Designing a nanobody against the Pathogenicity locus protein from Puniceicoccales

The target sequence is: MKGRGGAGTLDSLIPLAELDAFMPPRKKKETDYEALSSSFMRVPKMKVDAARALLSLGLKQIYQLEGRSPDSLFDEYKKLQPKADLELRACFRLAVYYAENQPPDPAMMELSVWRK

The starting nanobody, numbered sequentially along its chain, is: QVQLVESGGGLVQAGGSLRLSCAASGISVSIVSMAWYRQDPGKQRALVARIFRRGRIIYDDSVKGRFTISRDNAKNTVHLQMNSLKPEDTAVYYCNALAAAFELEYWGQGTQVTVSS

This is the structural model for those sequences.
Amino acid sequence: MKGRGGAGTLDSLIPLAELDAFMPPRKKKETDYEALSSSFMRVPKMKVDAARALLSLGLKQIYQLEGRSPDSLFDEYKKLQPKADLELRACFRLAVYYAENQPPDPAMMELSVWRK
Amino acid sequence: QVQLVESGGGLVQAGGSLRLSCAASGISVSIVSMAWYRQDPGKQRALVARIFRRGRIIYDDSVKGRFTISRDNAKNTVHLQMNSLKPEDTAVYYCNALAAAFELEYWGQGTQVTVSS
Repeated sequence: MKGRGGAGTLDSLIPLAELDAFMPPRKKKETDYEALSSSFMRVPKMKVDAARALLSLGLKQIYQLEGRSPDSLFDEYKKLQPKADLELRACFRLAVYYAENQPPDPAMMELSVWRK
Repeated sequence: QVQLVESGGGLVQAGGSLRLSCAASGISVSIVSMAWYRQDPGKQRALVARIFRRGRIIYDDSVKGRFTISRDNAKNTVHLQMNSLKPEDTAVYYCNALAAAFELEYWGQGTQVTVSS
């Protein structure tokens, strides 16, 4: 059961049919706000779900991605969320590339490059 | 073909110093992170020091204050200055180059460092 709220997103992704049994804790709203305000959202094309995933692994700043295998990070995230979307892996790859390459090549800043 | 070739290892008395060098070819040390690892018999390689592409440096706690990693982009080399050496610093030391976003990692063949008491 999840209430939706957050400072930045009031027209939430809650489906019309979401009337059923779960009761979310306060911590979930703080995680949504934290993800939206995180430095990871400065990565071009970054998705809030990926920023949230990186925060859940204990990462807080873009520089901490330097030298980290994005596929290993995704594997660690899957231990927390076994049904994690493979789209998040592409986002992790993009974010690590961005952290390691300043300025980034604009051609490499498309998620489609990283979905292989 | 990327190659990393270590040099500068050897036998030294405790309290002494060594300077390890890693000469890179086929890749520029300026576009990757560079590191030194050590390997003890029967164990996996362990990070000693890493210098990231943008200049951030990390060290294993056991070597902080004694070892210094540096990169010379003009000579395409990376160095590890090892001071105040202890017998427990004895290991094979490996140069490592990493572009993690691409899952690209290269290793040298290693150089033996032996510190006698």

All structures and effects on binding described here come from a predictive model, not from measurements at the bench.

What happens with glycine in place of Ala101, in the binder's CDR3 loop? The variant ranks far worse than the starting design, which remains the reference. The alanine rests against the target's helical residues Val96 and Tyr97, and its backbone hydrogen bonds to the target's Glu100. With glycine, the model cannot place the binder reliably. Losing the methyl group probably both empties a small hydrophobic space and loosens the loop.

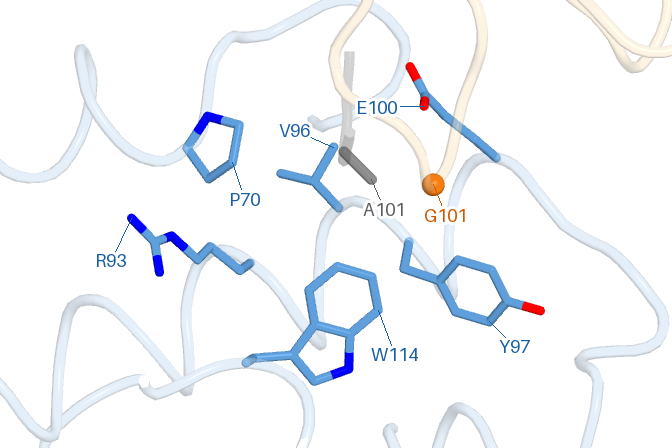
Glycine in place of Ala101, laid onto the earlier pose near the target's Val96, Tyr97 and Glu100, with the old side chain gray, the new residue orange and the target blue. Only one of the repeated predictions is pictured each time, with dashes for its possible hydrogen bonds; the text counts only contacts that most of the models share.

How does the binder fare with tryptophan in place of Ala101 and proline in place of Glu103? Predicted affinity decreases sharply, and the reference stands. Glu103 hydrogen bonds to the target's Ser69 and lies against its similarly charged Asp71, but the variant has no dependable pose. Tryptophan may be too bulky, or proline may distort the loop; the pairing leaves the cause open.

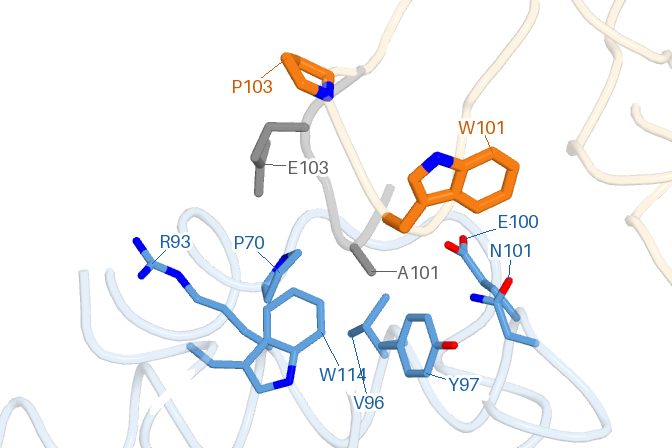
Tryptophan and proline in place of Ala101 and Glu103, laid onto the earlier pose near the target's Pro70, Val96, Tyr97 and Trp114.

What about valine in place of Arg56 in CDR2, with arginine in place of Ala100 in CDR3? This pair is computed to be highly unfavorable and is dropped. Arg56 forms a salt bridge with the target's Glu66, lies against its Tyr63 and hydrogen bonds to that tyrosine's backbone. Ala100 nestles against the target's Gly67 and Arg68, with a backbone hydrogen bond to Glu100. No convincing complex emerges, perhaps because valine cannot make the polar bonds, or because the new arginine crowds a positively charged neighbor.

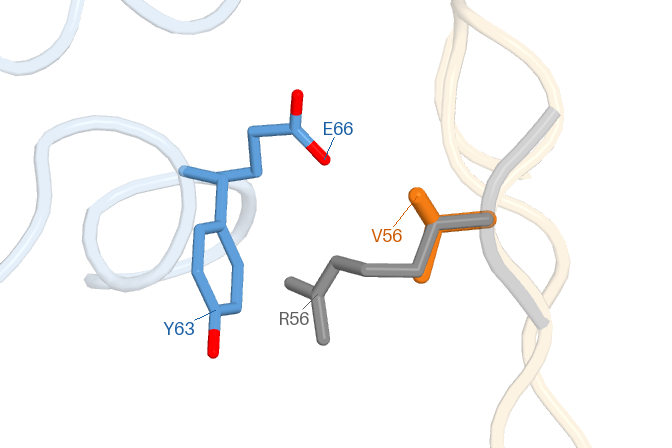
Valine in place of Arg56, laid onto the earlier pose beside the target's Tyr63 and Glu66.

Does serine in place of the binder's Arg54, in CDR2, make a difference? The variant ranks better and becomes the reference. The arginine only leans on the target's Gln102, whereas the serine hydrogen bonds to the target's Glu66 in a shifted pose. A short hydroxyl side chain seems to let CDR2 settle more comfortably against this acidic loop residue.

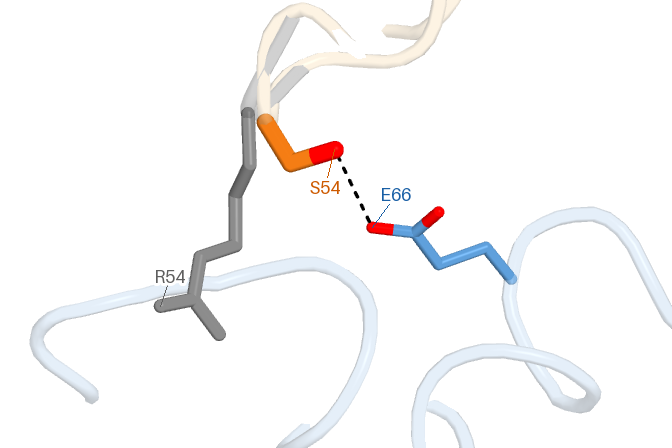
Serine in place of Arg54 near the target's Glu66, with the old binder laid onto the new pose.

What does valine do in place of the binder's Ala101? It is expected to hurt considerably, so alanine stays. In the current reference, the alanine touches the target's Val96, Tyr97 and Trp114. Valine keeps these and the backbone bond to Glu100, and also reaches Arg93, but the pose moves. The contacts alone do not explain the penalty, though a branched side chain may push the loop out of its best fit.

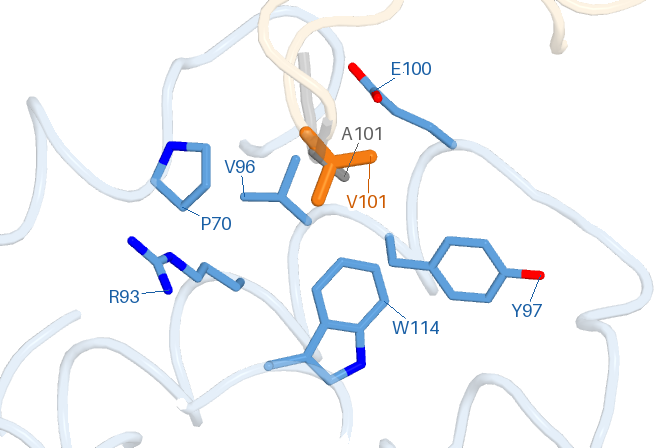
Valine in place of Ala101 among the target's Arg93, Val96, Tyr97 and Trp114.

How does tyrosine behave in place of the binder's Arg56? Predicted affinity decreases steeply, and the mutation is discarded. The model finds no trustworthy docking. An aromatic ring could in principle stack on the target's Tyr63, but it has no positive charge for the salt bridge to Glu66.

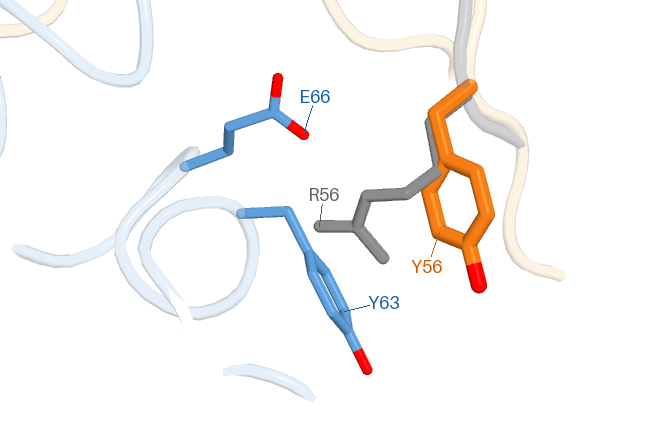
Tyrosine in place of Arg56, laid onto the earlier pose beside the target's Tyr63 and Glu66.

What follows from histidine in place of Phe52, in the binder's CDR2? The variant ranks much worse and is set aside. Phenylalanine lies against the target's Glu66, while with histidine the binder's position becomes uncertain. This spot may need a broad nonpolar ring, even though the neighboring target residue is charged.

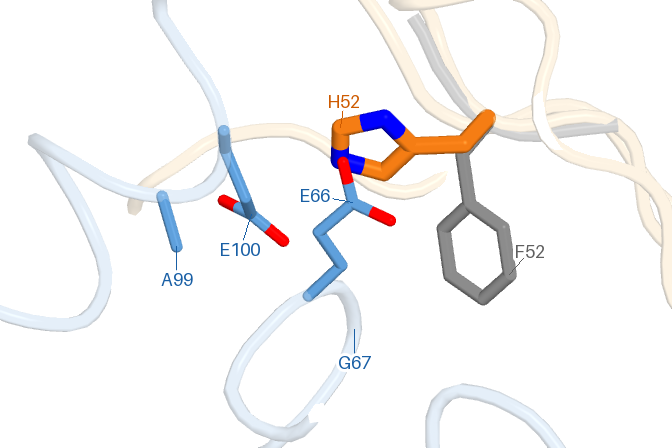
Histidine in place of Phe52, laid onto the earlier pose near the target's Glu66, Gly67 and Glu100.

And asparagine in place of the binder's Arg56? It is expected to reduce affinity greatly, leaving the reference unchanged. No reliable pose appears. Asparagine can donate hydrogen bonds, but it is neutral and probably too short to span the target's Tyr63 backbone and Glu66.

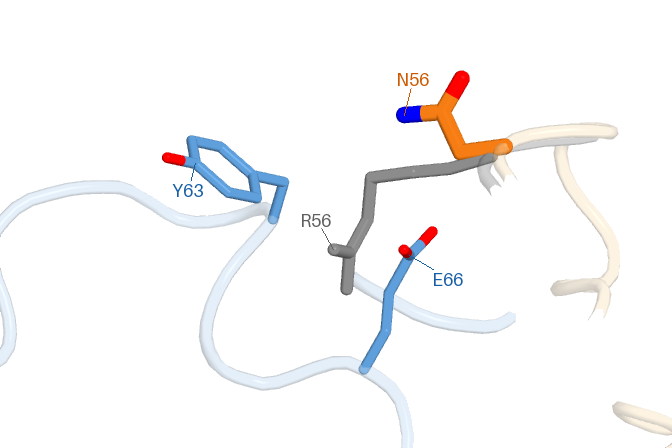
Asparagine in place of Arg56, laid onto the earlier pose beside the target's Tyr63 and Glu66.

What is the effect of tryptophan in place of the binder's Ala100? It is computed to be very unfavorable, and alanine is kept. The close fit against the target's Gly67 and Arg68 gives way to an unresolved complex. Where the binder's backbone comes near enough to bond with the target's Glu100, there is likely little room for a double ring.

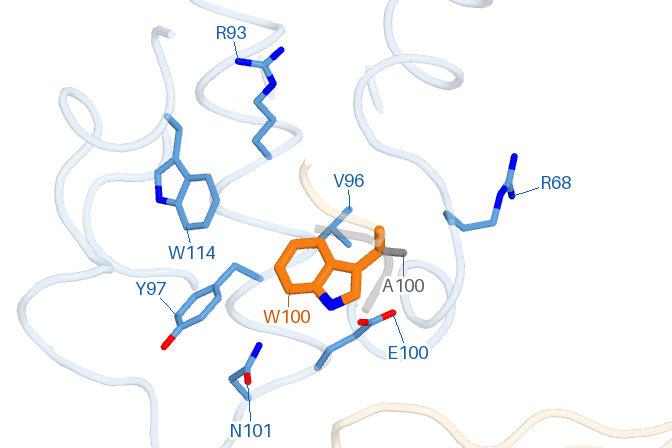
Tryptophan in place of Ala100 near the target's Arg68, Val96, Tyr97 and Glu100.

How about glutamine in place of the binder's Arg56? This variant ranks far worse, so arginine remains. Glutamine is longer than asparagine, yet the model again settles on no clear arrangement. A neutral amide apparently cannot stand in for the flat, charged group that engages the target's Tyr63 and Glu66.

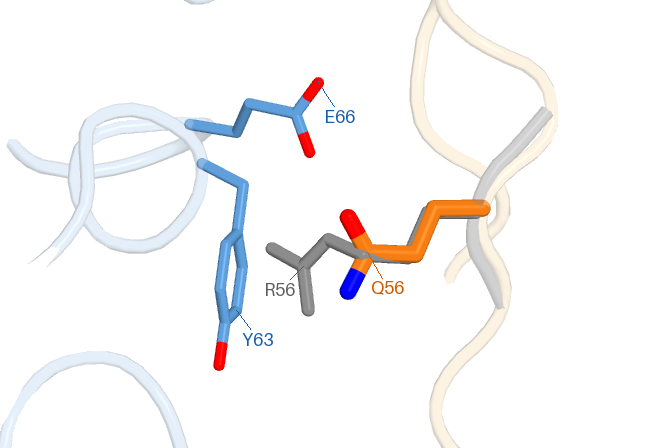
Glutamine in place of Arg56, laid onto the earlier pose beside the target's Tyr63 and Glu66.

What changes with lysine in place of Arg53, in the binder's CDR2? Predicted affinity is essentially unchanged, and the reference keeps its arginine. Lysine preserves the hydrogen bond to the target's Asn101 but loses the packing against it. The pose shifts, and the binder's Glu103 gains contact with the target's Ser69. These differences may offset one another, or simply matter little.

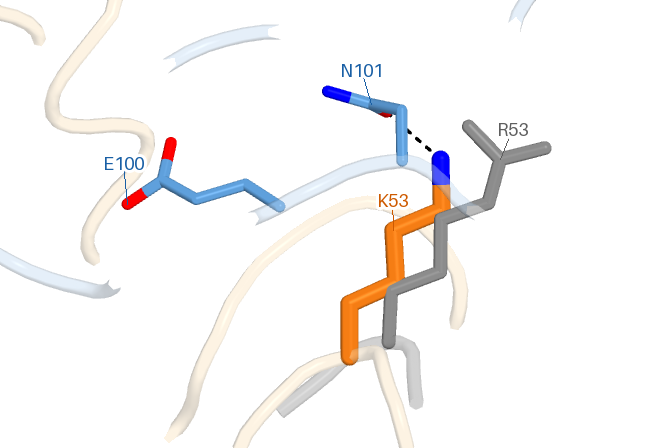
Lysine in place of Arg53 near the target's Glu100 and Asn101.

What results from lysine in place of the binder's Arg56, together with glycine in place of its Ala100? The combination is expected to hurt badly and is not retained. The binder no longer docks convincingly. Lysine keeps the charge for the target's Glu66 but offers fewer hydrogen bonding options, while glycine removes the methyl group beside the target's Gly67 and Arg68. Either could be responsible, so lysine cannot be judged alone.

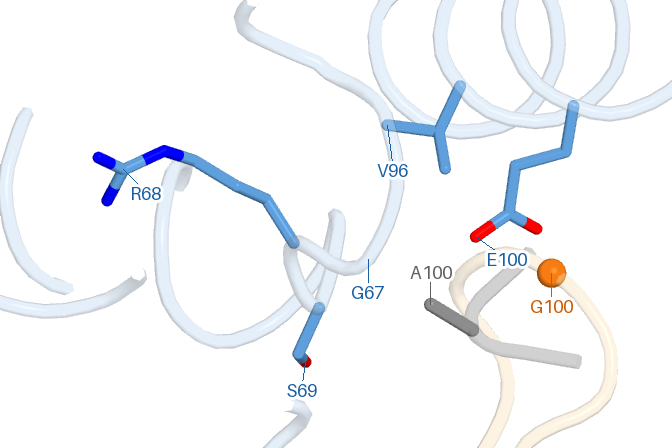
Glycine in place of Ala100, laid onto the earlier pose near the target's Gly67, Arg68 and Glu100.

Does glutamate in place of Ile58, in the binder's CDR2, matter? It is expected to enhance affinity, and this variant takes over as the reference. The pose shifts, but neither residue touches the target consistently, so the contacts leave the gain unexplained. An indirect effect on the loop's shape or charge is possible.

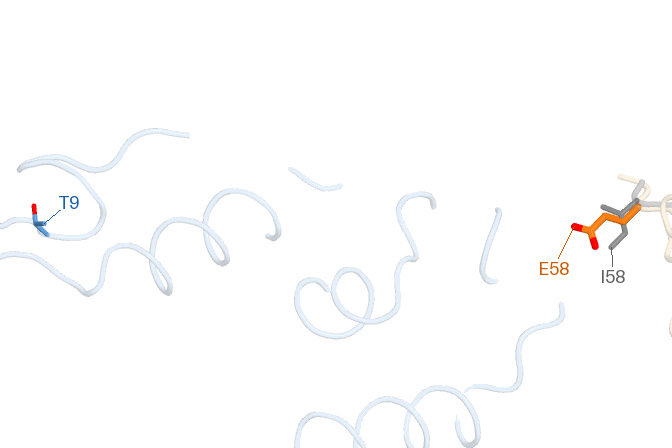
Glutamate in place of Ile58, shown with the target's Thr9.

What comes of leucine in place of the binder's Phe52 and isoleucine in place of its Phe102? Predicted affinity decreases by a wide margin, and both phenylalanines stay. Leucine still touches the target's Glu66. In CDR3, however, Phe102 spans the target's Tyr97, Met108 and Trp114, whereas isoleucine reaches only Trp114. The binder's Arg53 and Ser54 gain backbone hydrogen bonds with Glu66, but Arg56 loses its salt bridge and its bond to the target's Tyr63. Both loops appear disturbed, and the blame cannot be divided between the mutations.

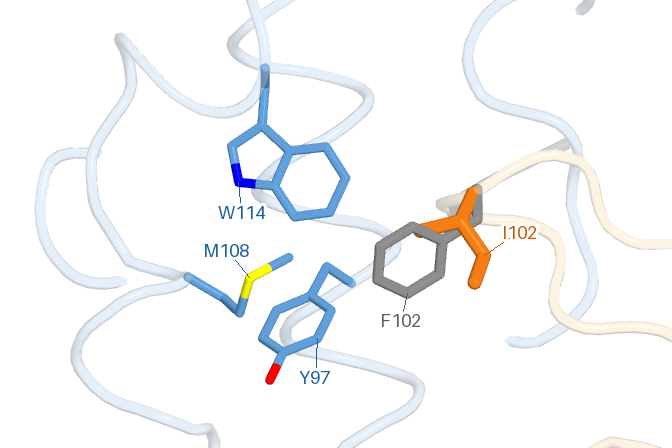
Isoleucine in place of Phe102 near the target's Tyr97, Met108 and Trp114.

Where does arginine in place of the binder's Phe52 lead, when paired with threonine in place of its Leu98? The variant ranks far worse and is left behind. Phe52 and the CDR3 residue Leu98 cover the target's Glu66 and Gly67, respectively, and without them no pose is well supported. Arginine might seem a natural partner for glutamate, but the pair strips nonpolar surface from this target loop, which may be the greater cost.

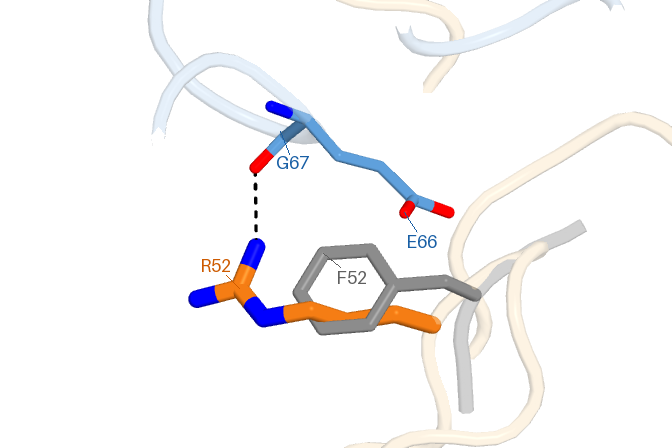
Arginine in place of Phe52 near the target's Glu66 and Gly67.

How does lysine in place of the binder's Ser54 compare? It is computed to be strongly unfavorable, so serine is retained. Lysine trades the hydrogen bond to the target's Glu66 for a salt bridge and also touches Gln102, which looks attractive on paper. Yet both lysine and the original arginine rank below serine, suggesting that a long basic side chain fits poorly here. An added salt bridge does not guarantee a better design.

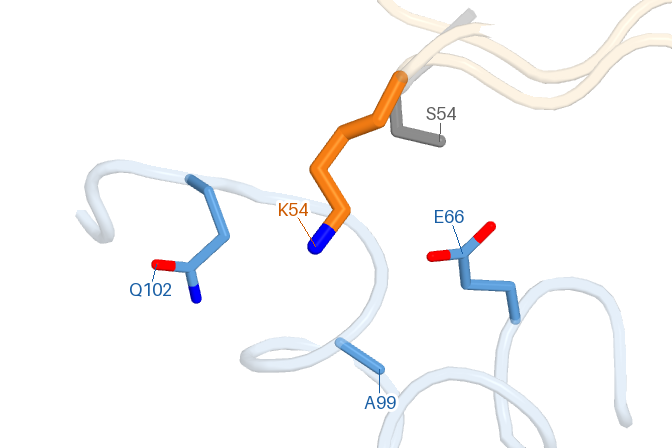
Lysine in place of Ser54 near the target's Glu66 and Gln102.

What happens with glutamine in place of the binder's Arg53 and methionine in place of its Ala99? Predicted affinity increases, and both mutations enter the reference. Glutamine gives up the hydrogen bond to the target's Asn101 and rests against its Glu100 instead. Methionine, in CDR3, only grazes Glu100, as alanine does. The gain could reflect a better fit at position 53 or a steadier CDR3, and neither mutation can be credited alone.

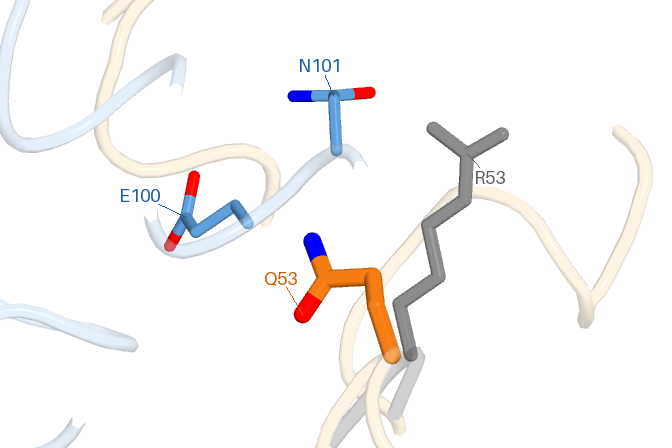
Glutamine in place of Arg53 near the target's Glu100 and Asn101.

What does aspartate do in place of the binder's Phe102? It is expected to reduce affinity severely and is rejected. The model cannot locate the binder with any certainty. The target's Tyr97, Met108 and Trp114 form a hydrophobic patch, where a small charged group would likely lose water contacts and gain little in return.

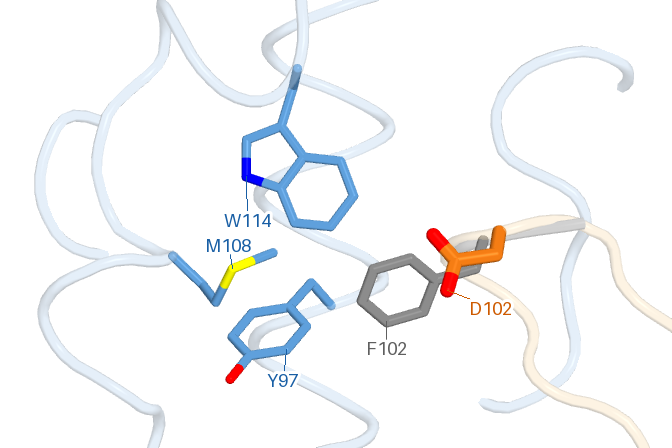
Aspartate in place of Phe102, laid onto the earlier pose near the target's Tyr97, Met108 and Trp114.

And threonine in place of the binder's Phe102? The variant ranks worse, though less drastically than with aspartate, and the reference holds. The pose shifts, and threonine keeps contact with the target's Trp114 while losing Tyr97 and Met108. Like isoleucine, it seems unable to cover the whole patch.

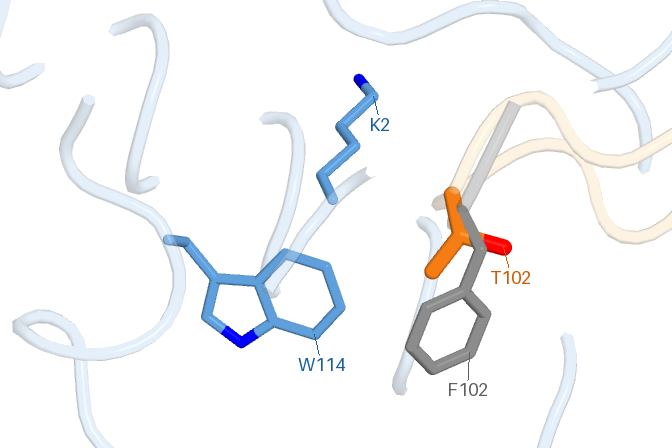
Threonine in place of Phe102 with the target's Lys2 and Trp114, the old binder laid onto the new pose.

The best design overall carries Gln53, Ser54, Glu58 and Met99. It ranks far better than the starting nanobody, and its interface is modelled with confidence.

Its sequence is: QVQLVESGGGLVQAGGSLRLSCAASGISVSIVSMAWYRQDPGKQRALVARIFQSGRIEYDDSVKGRFTISRDNAKNTVHLQMNSLKPEDTAVYYCNALMAAFELEYWGQGTQVTVSS

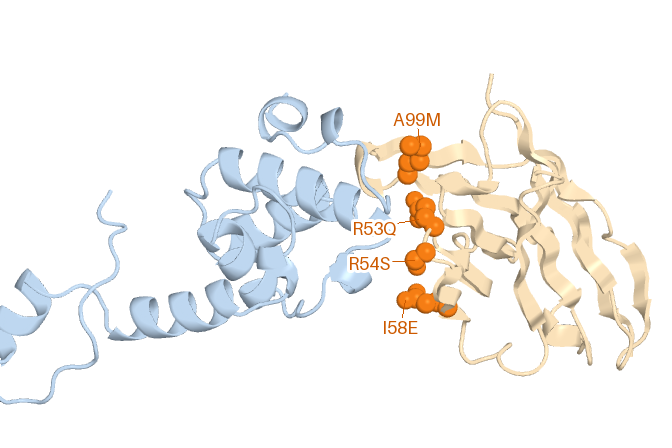
The whole final complex, with the target pale blue, the binder pale orange and the side chains that differ from the start as orange spheres.

Against this target, the predictions favor a CDR3 with two small residues followed by an aromatic one. The binder's Ala100 fits beside the target's Gly67 and Arg68, Ala101 sits against Val96, Tyr97 and Trp114, and both backbones bond to the target's Glu100. Phe102 then covers the target's Tyr97, Met108 and Trp114. The binder's Leu98 and Glu103 flank this stretch, touching the target's Gly67 and Ser69 respectively, though neither is tested alone.

In CDR2, the predictions favor surrounding the target's Glu66 with a nonpolar ring at 52, a short hydrogen bond donor at 54 and arginine at 56, which also holds the target's Tyr63. Position 53 is more forgiving, with glutamine favored alongside Met99, and glutamate is preferred to isoleucine at 58 without a steady contact. The choices computed to be costly are bulk at 100, either glycine or extra bulk at 101, small polar or acidic residues at 102, histidine at 52, long basic side chains at 54 and neutral replacements for Arg56.